# Swapping nanobody residues against GDP-mannose pyrophosphatase

The target is GDP-mannose pyrophosphatase from unclassified Verrucomicrobiota.

Target sequence: MKRSDLVHEGEGWETVSSDPQFANAHVEVVTDQVRTPSHSRPREWTVVHRKAAVIIAPMTCEGKIVLIHQERVPIREAIWEMPSGQIDNVLEPDQEQVKAVALRELREEAGYELASDGELITLGDYFSSPGFTDERGYFFLARPVVPCPMFVREESESILDCRPFSIPKIRRMIAENEIRDANTLGMWARLSARDLLSR

Starting nanobody, numbered sequentially along the chain: QVQLAETGGGLVQPGGARTLSCAASESIKSMSLVGWYRQAPGKPRELVAEIIGPTDITYGDSLKGRFTISRDNAANTVNLQMNNLAPEDTALYYCNAFVFRGNTANNYWGQGTQVTVSS

Here is the predicted structure of the unmutated complex.
């Protein structure tokens, strides 16, 4: 099923036509003619459809947040990020399924798991770049987390390092332009606004 | 407080098969992430298989094709069918579940069931 088939039209929004441009397992590009609440004549817009993502802030019992150092092909760099992953194999996930995906991605991306009696707290969602893509991220705070005793996967060489950082250290990294990942910056803003960073 | 109880372990011959079963004290439909792990002596615990919802399954490395996880909602169990067993599959097998209550999740483990594949 194409992701473009799952578009929800809000009041005053109408897709008049949708012209496929490209598709693979990760993206679908269409050029749409769309009526909007403010524009009754259709507007042309090239849209990149992406799977939704979960973004996890994994907090240790000491109040540190686990980051991963991940190679990102499109920018030809490795950058520090909070763990994240795409929501696969679920066309219309309910809230409980999204939470379960977050726990799996925490383990697979960071090698950490939620501690016994730990909490996974939903912090809402955000759009990564709504000027051209419908990619949505779901934010979670996981606390406390502990290292997974066994971290066996053949997969990705893209994760170069994984370490907990203190909240003051992360704040400095953000201030000094050492953290440049939008998911991570957005999560930080949400945590800060909710008074969930450190004390 | 969720209780998980594993059954079906025991001694098996190389090339043999086994089905492990995990019974839960609450409905497994309410458990959004359930699965099986194993731990051989002196080694860390590792993922064998897990299920999110009805169809989202992840297997541990090199176990896909030999091992199959399934939910049985009527029996309220999570089952692991293991085929073509080898001595390296000898381990204590644990059931694991995450139970969501509102915006929080709790992580539960069973006591484990031993599978021993003769050499």
């Amino acid at each position: 099923m194409k992701r473009s088939d799952l578009v929800h039209e809000g009041e005053g929004w109408e897709t008049v036509s949708s012209d496929p441009q490209f598709a693979n397992a990760h993206v679908e590009v269409v050029t749409d003619q769309v009526r909007t609440p403010s524009h009754s004549r259709p507007r042309e817009w090239t849209v990149v459809h992406r799977k939704a993502a979960v973004i996890i802030a994994p907090m240790t019992c000491e109040g540190k947040i686990v980051l991963i150092h991940q190679e990102r092909v499109p920018i030809r760099e490795a950058i520090w990020e909070m763990p994240s992953g795409q929501i696969d194999n679920v066309l219309e996930p309910d809230q409980e399924q999204v939470k379960a995906v977050a726990l799996r991605e925490l383990r697979e991306e960071a090698g950490y798991e939620l501690a016994s009696d730990g909490e996974l707290i939903t912090l809402g969602d955000y759009f990564s770049s709504p000027g051209f893509t419908d990619e949505r991220g779901y934010f979670f705070l996981a606390r406390p987390v502990v290292p997974c005793p066994m971290f066996v996967r053949e997969e990705s060489e893209s994760i170069l390092d994984c370490r907990p950082f203190s909240i003051p250290k992360i704040r400095r990294m953000i201030a000094e332009n050492e953290i440049r990942d939008a998911n991570t910056l957005g999560m930080w803003a949400r945590l800060s606004a909710r008074d969930l960073l450190s004390r | 407080q969720v209780q998980l109880a594993e059954t079906g372990g025991g001694l098996v011959q190389p090339g043999g098969a086994r089905t492990l079963s995990c019974a839960a004290s609450e409905s497994i439909k309410s458990m959004s992430l359930v699965g099986w792990y194993r731990q051989a002596p002196g080694k860390p615990r590792e993922l064998v298989a897990e299920i999110i919802g009805p169809t989202d399954i992840t297997y541990g490395d090199s176990l896909k094709g030999r091992f199959t996880i399934s939910r049985d909602n009527a029996a309220n169990t999570v089952n692991l069918q293991m085929n073509n067993l080898a001595p390296e599959d000898t381990a204590l097998y644990y059931c694991n579940a995450f139970v969501f209550r509102g915006n929080t999740a709790n992580n539960y483990w069973g006591q484990g069931t031993q599978v021993t594949v003769s050499s």

Every structure and outcome here reflects how a predictive model sees the interface, and none is a lab measurement.

## 1. Asp56 to Ser

Swapping Asp56 to Ser in CDR2 makes the nanobody less likely to bind, by the model. The aspartate forms a salt bridge with target Arg104, which a short, neutral serine cannot do. That loss may contribute, but the variant has no reliable placement to inspect. The starting sequence remains the working design.

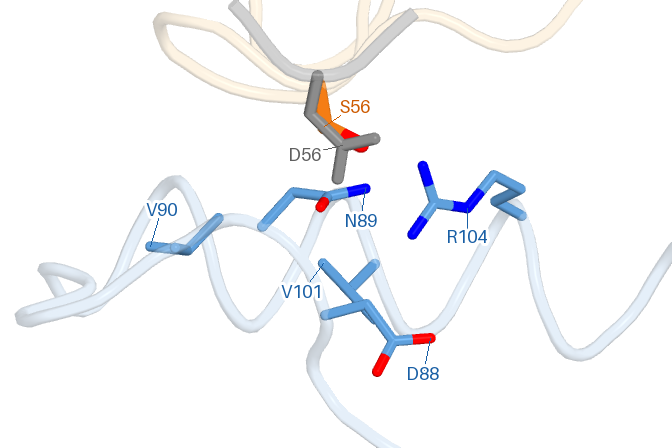
Asp56 to Ser, overlaid on the earlier pose, with the old side chain gray, the new one orange and target residues including Asn89 and Arg104 blue. Only one of the repeated predictions is pictured each time, with dashes for its possible hydrogen bonds; the text follows the consensus of the predictions, so the two can differ.

## 2. Leu33 to Glu

The predicted effect of Leu33 to Glu, in CDR1, is negative. Leucine rests against target Leu103, whereas the model cannot dock the glutamate variant with confidence. Putting a charge beside that hydrophobic side chain is plausibly costly, and Leu33 stays.

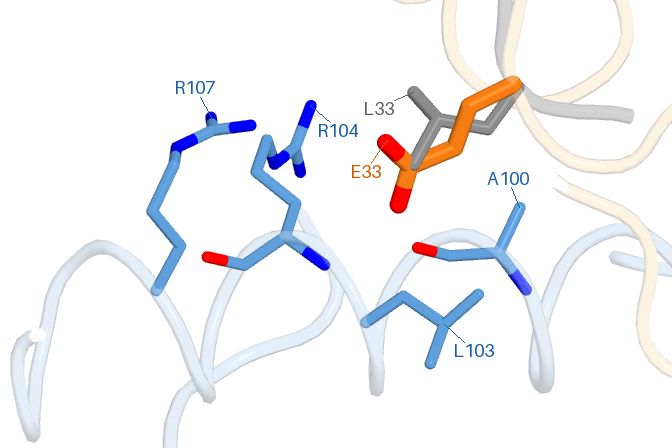
Leu33 to Glu, overlaid on the earlier pose beside target Ala100, Leu103, Arg104 and Arg107.

## 3. Leu33 to Val

With Leu33 to Val, the model rates binding as less likely. Valine is still hydrophobic, but it is shorter and branches closer to the backbone, so it may not reproduce leucine's fit against target Leu103. The new pose is too uncertain to check this, and the swap is dropped.

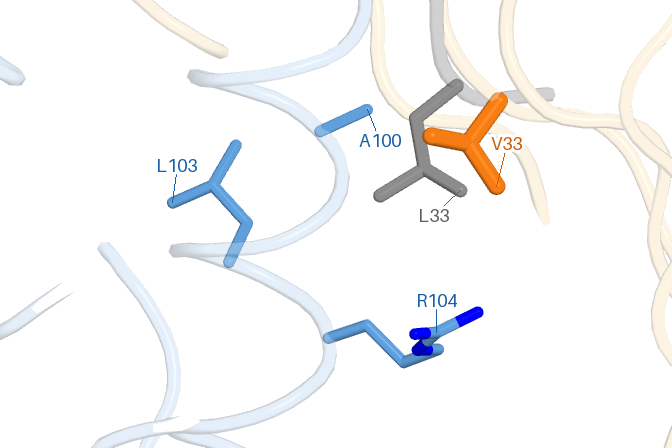
Leu33 to Val near target Ala100, Leu103 and Arg104.

## 4. Asp56 to Leu

Asp56 to Leu leaves the predicted chance of binding about the same. The salt bridge to target Arg104 gives way to packing against target Asn89, Val90 and Gln97, and the nanobody shifts. Binder Glu50 now pairs with Arg104, while binder Leu33 leaves target Leu103 and binder Pro44 and Glu46 leave target Met150. Gains and losses seem to cancel, so the working design keeps Asp56.

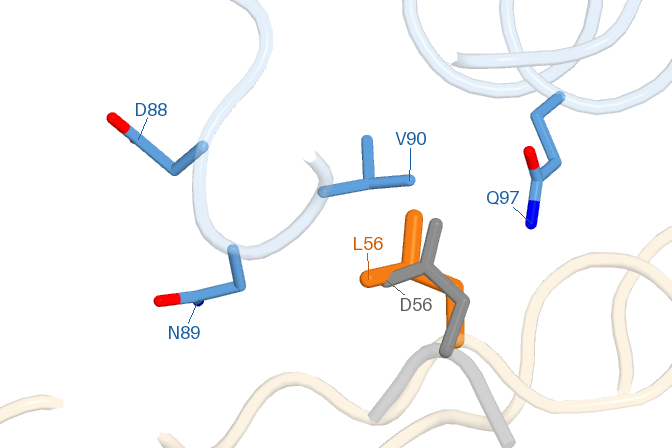
Asp56 to Leu, with the old binder overlaid on the new pose near target Asn89, Val90 and Gln97.

## 5. Thr58 to Tyr

In CDR2, Thr58 to Tyr has a negative predicted effect. Threonine only grazes target Arg104 and Glu108, and the tyrosine variant finds no dependable pose. There may be too little room for an aromatic ring, though the contacts do not establish that. Thr58 is retained.

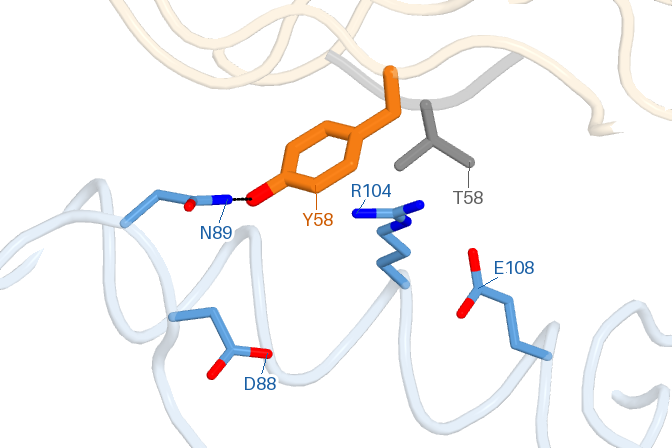
Thr58 to Tyr near target Asp88, Asn89, Arg104 and Glu108.

## 6. Thr104 to Val

Swapping Thr104 to Val in CDR3 makes the nanobody much more likely to bind, by the model. Threonine lies against target Glu119, while valine lies against target Asp117. Elsewhere, binder Asp56 gains a hydrogen bond to target Asn89 and binder Ile52 reaches target Gln97, although binder Phe98 and Phe100 lose some packing.

Valine has nearly the same shape as threonine, with a methyl replacing the hydroxyl. It may be easier to shield from water against this target loop. This becomes the working design.

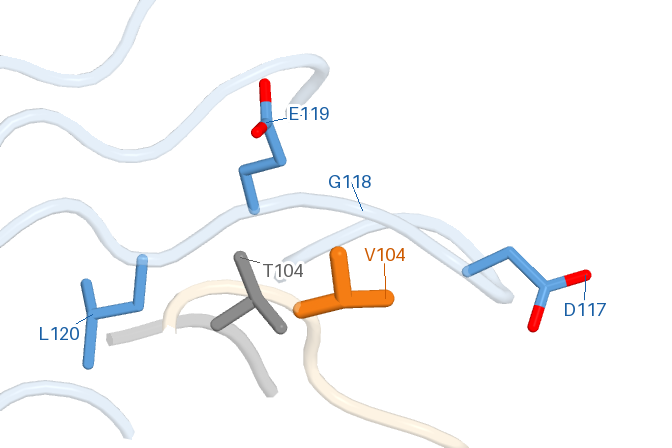
Thr104 to Val beside target Asp117, Gly118, Glu119 and Leu120.

## 7. Leu33 to Ile

For Leu33 to Ile, the predicted effect is strongly negative. In the working design, leucine only brushes target Ala100 and Leu103, yet its isomer leaves the model unable to settle on a pose. Such light contacts do not explain the size of the drop, though side-chain shape may matter within the nanobody itself. Leucine stays.

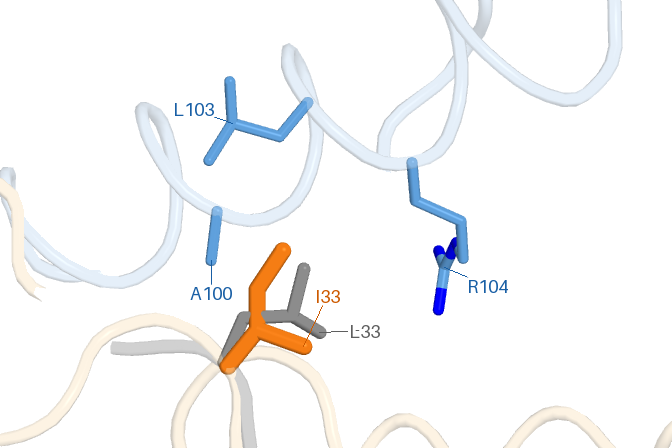
Leu33 to Ile, overlaid on the earlier pose near target Ala100, Leu103 and Arg104.

## 8. Asp56 to Ile

The design carrying Asp56 to Ile is less likely to bind, by the model. It trades a hydrogen bond to target Asn89 and the salt bridge to target Arg104 for contact with target Val90 and Gln97. As the pose moves, binder Glu50 switches its salt bridge from target Arg107 to Arg104. The new packing apparently falls short of replacing the polar contacts, and the swap is set aside.

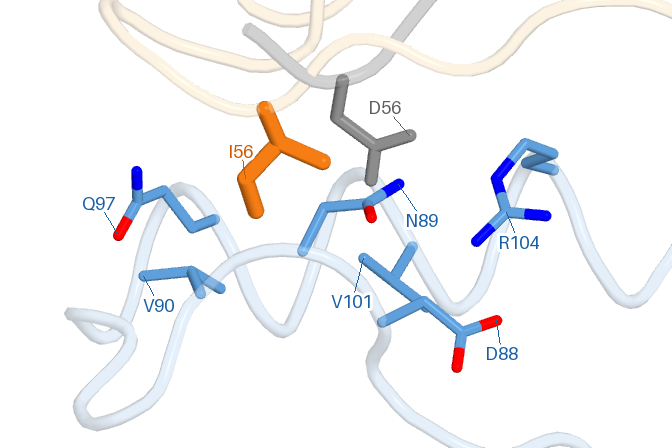
Asp56 to Ile among target residues including Asn89, Val90, Gln97 and Arg104.

## 9. Phe98 to Trp

Phe98 to Trp, in CDR3, has a strongly positive predicted effect. Phenylalanine touches target Leu103, while tryptophan spans both Leu103 and Leu114, suggesting that the larger ring covers this hydrophobic patch more fully. Binder framework residues Tyr37 and Trp109 also meet target Met150 as binder Glu46 leaves it.

There are apparent costs, since binder Asp56 loses target Asn89 and sits near the like charge of target Asp88. Even so, Trp98 joins Val104 in the working design.

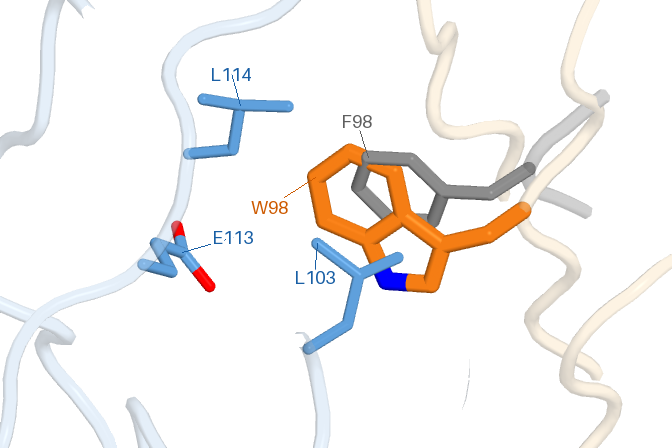
Phe98 to Trp beside target Leu103, Glu113 and Leu114.

## 10. Asp56 to Val

After Asp56 to Val, the model finds binding far less likely. Valine escapes the repulsion from target Asp88 and touches target Val90, but it forfeits the salt bridge to target Arg104. A new hydrogen bond from binder Thr58 to that arginine seems insufficient compensation in this arrangement. Asp56 remains.

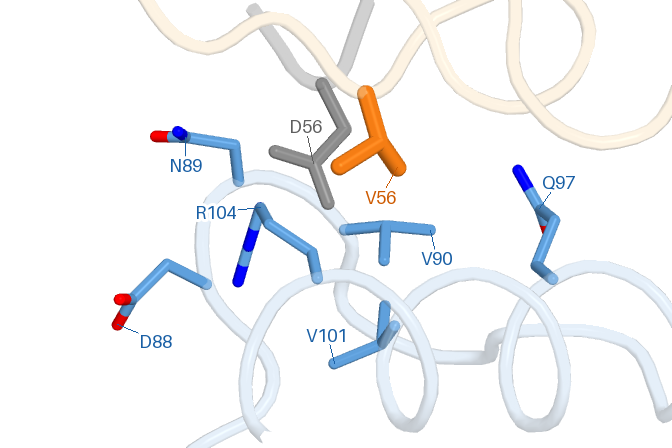
Asp56 to Val with target residues including Asp88, Val90 and Arg104.

## 11. Thr55 to Ser

The predicted effect of Thr55 to Ser in CDR2 is roughly neutral. Neither residue keeps a consistent contact with the target, so removing a methyl group probably changes little at the interface. The working design is unchanged.

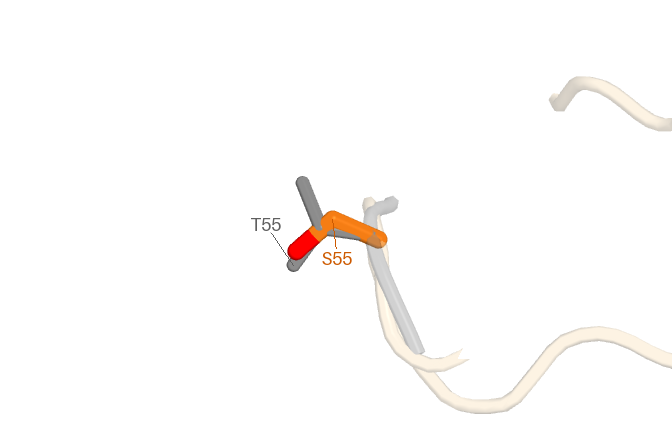
Thr55 to Ser, with no target residue near enough to draw.

## 12. Asp56 to Pro

With Asp56 to Pro, the nanobody is about as likely to bind as before, by the model. Proline has no lasting target contact, so both the attraction to target Arg104 and the repulsion from target Asp88 disappear. Its neighbors may compensate: binder Thr55 hydrogen-bonds to the backbone of target Asn89, and binder Ile57 leans on Arg104. The salt bridge therefore looks replaceable, but the swap is not carried forward.

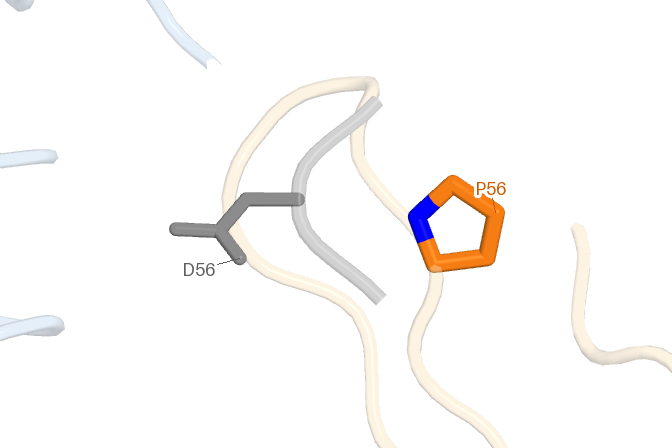
Asp56 to Pro, with the old binder overlaid on the new pose and no target residue close enough to show.

## 13. Asn107 to Gln

Asn107 to Gln in CDR3 gives a positive predicted effect. In the working design the asparagine has no regular target partner, whereas glutamine hydrogen-bonds to target Glu113. Its extra methylene probably supplies the reach.

Binder Trp98 also contacts Glu113, and binder Asp56 regains target Asn89 and is clear of target Asp88, though binder Gly102 loses its backbone hydrogen bond to target Lys99. The working design now carries Trp98, Val104 and Gln107.

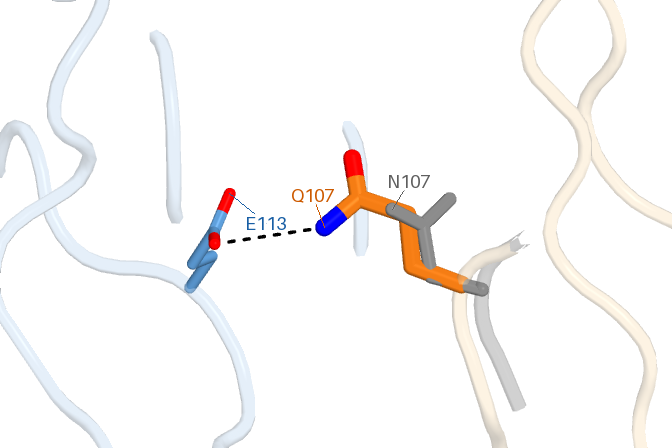
Asn107 to Gln beside target Glu113.

## 14. Leu33 to Phe

Swapping Leu33 to Phe makes binding much less likely, by the model. The ring presses against target Ala100, Leu103 and Arg104, which leucine merely skims. Meanwhile, binder Ile52 loses target Gln97 and Val101, and binder Glu50 loses its packing against Arg104. Added bulk here seems to disturb the fit of CDR2, so the swap is discarded.

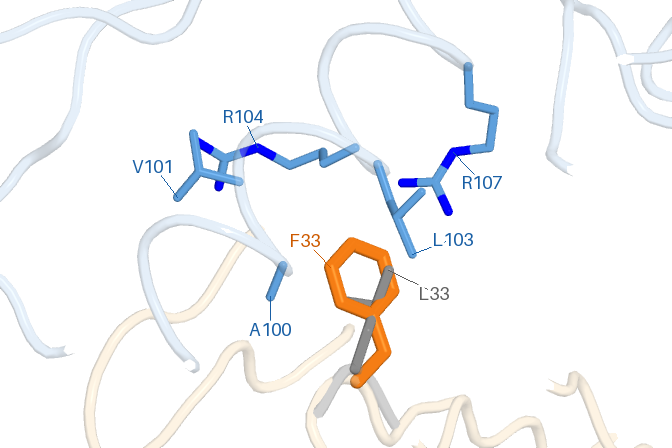
Leu33 to Phe with target residues including Ala100, Leu103 and Arg104.

## 15. Asp56 to Tyr

For Asp56 to Tyr, the predicted effect is negative. Tyrosine lies against target Asp88, Val90, Val101 and Arg104, hydrogen-bonding to the Asp88 backbone and to Arg104. However, the salt bridge and the bond to target Asn89 are gone, and binder Ile52 loses Arg104. The broader contact apparently does not repay what it displaces, and Asp56 is kept.

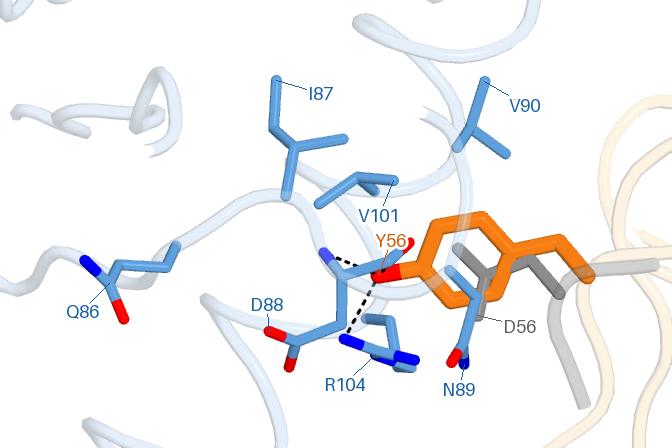
Asp56 to Tyr among target residues including Asp88, Val90, Val101 and Arg104.

## 16. Ile52 to Phe

By the model, Ile52 to Phe in CDR2 leaves the design far less likely to bind. Isoleucine nestles among Gln97, Ala100, Val101 and Arg104 on the target helix, while phenylalanine retains only Ala100 and Arg104. Binder Pro54 picks up Gln97, but binder Asp56 loses its salt bridge. The rigid ring probably fits this stretch of helix poorly, and Ile52 stays.

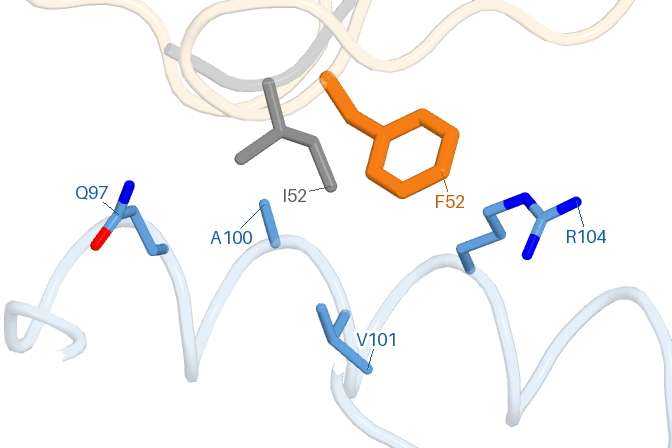
Ile52 to Phe beside target Gln97, Ala100, Val101 and Arg104.

## 17. Leu33 to Ser

Leu33 to Ser has a strongly negative predicted effect. Leucine makes glancing contact with target Ala100, Leu103 and Arg104, and the serine variant cannot be placed reliably. Given the other swaps here, a reasonable inference is that leucine's particular size and shape support the surrounding binding surface. The working design keeps it.

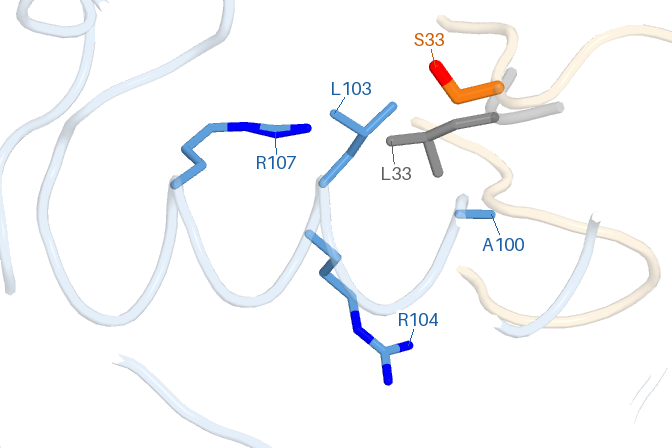
Leu33 to Ser near target Ala100, Leu103, Arg104 and Arg107.

## What the predictions favor

The best overall is design 13, which combines Phe98 to Trp, Thr104 to Val and Asn107 to Gln. By the model, it is much more likely to bind than the starting nanobody, and its interface is predicted with confidence.

Final sequence: QVQLAETGGGLVQPGGARTLSCAASESIKSMSLVGWYRQAPGKPRELVAEIIGPTDITYGDSLKGRFTISRDNAANTVNLQMNNLAPEDTALYYCNAWVFRGNVANQYWGQGTQVTVSS

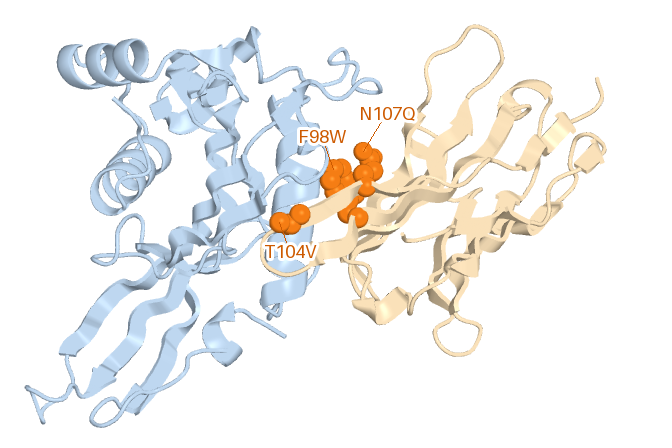
The final complex, with the target pale blue, the binder pale orange and side chains that differ from the start as orange spheres.

In CDR3, the predictions favor a broad aromatic, Trp98, over target Leu103 and Leu114, a small nonpolar Val104 beside target Asp117, and Gln107, an amide long enough to reach target Glu113. Untested positions also carry the modelled interface. Binder Phe100 covers target Lys99, Leu103 and Leu120, binder Asn103 and Ala105 pair backbone to backbone with target Leu120 and Gly118, and binder Asn106 hydrogen-bonds to target Asp117. In the framework, Tyr37, Arg45 and Trp109 gather around target Met150.

In CDR2, the predictions favor keeping the aliphatic Ile52 against the target helix, with the acidic Asp56 and the small, polar Thr58 engaging target Arg104. Binder Glu50, also untested, pairs with target Arg107. Leucine and proline are each tolerated at binder position 56 in the designs where they appear, with nearby contacts rearranging, but neither improves on aspartate.

The predictions argue against serine, valine, isoleucine or tyrosine at binder position 56, phenylalanine at 52, tyrosine at 58, and every replacement tried for Leu33, however lightly that leucine touches the target.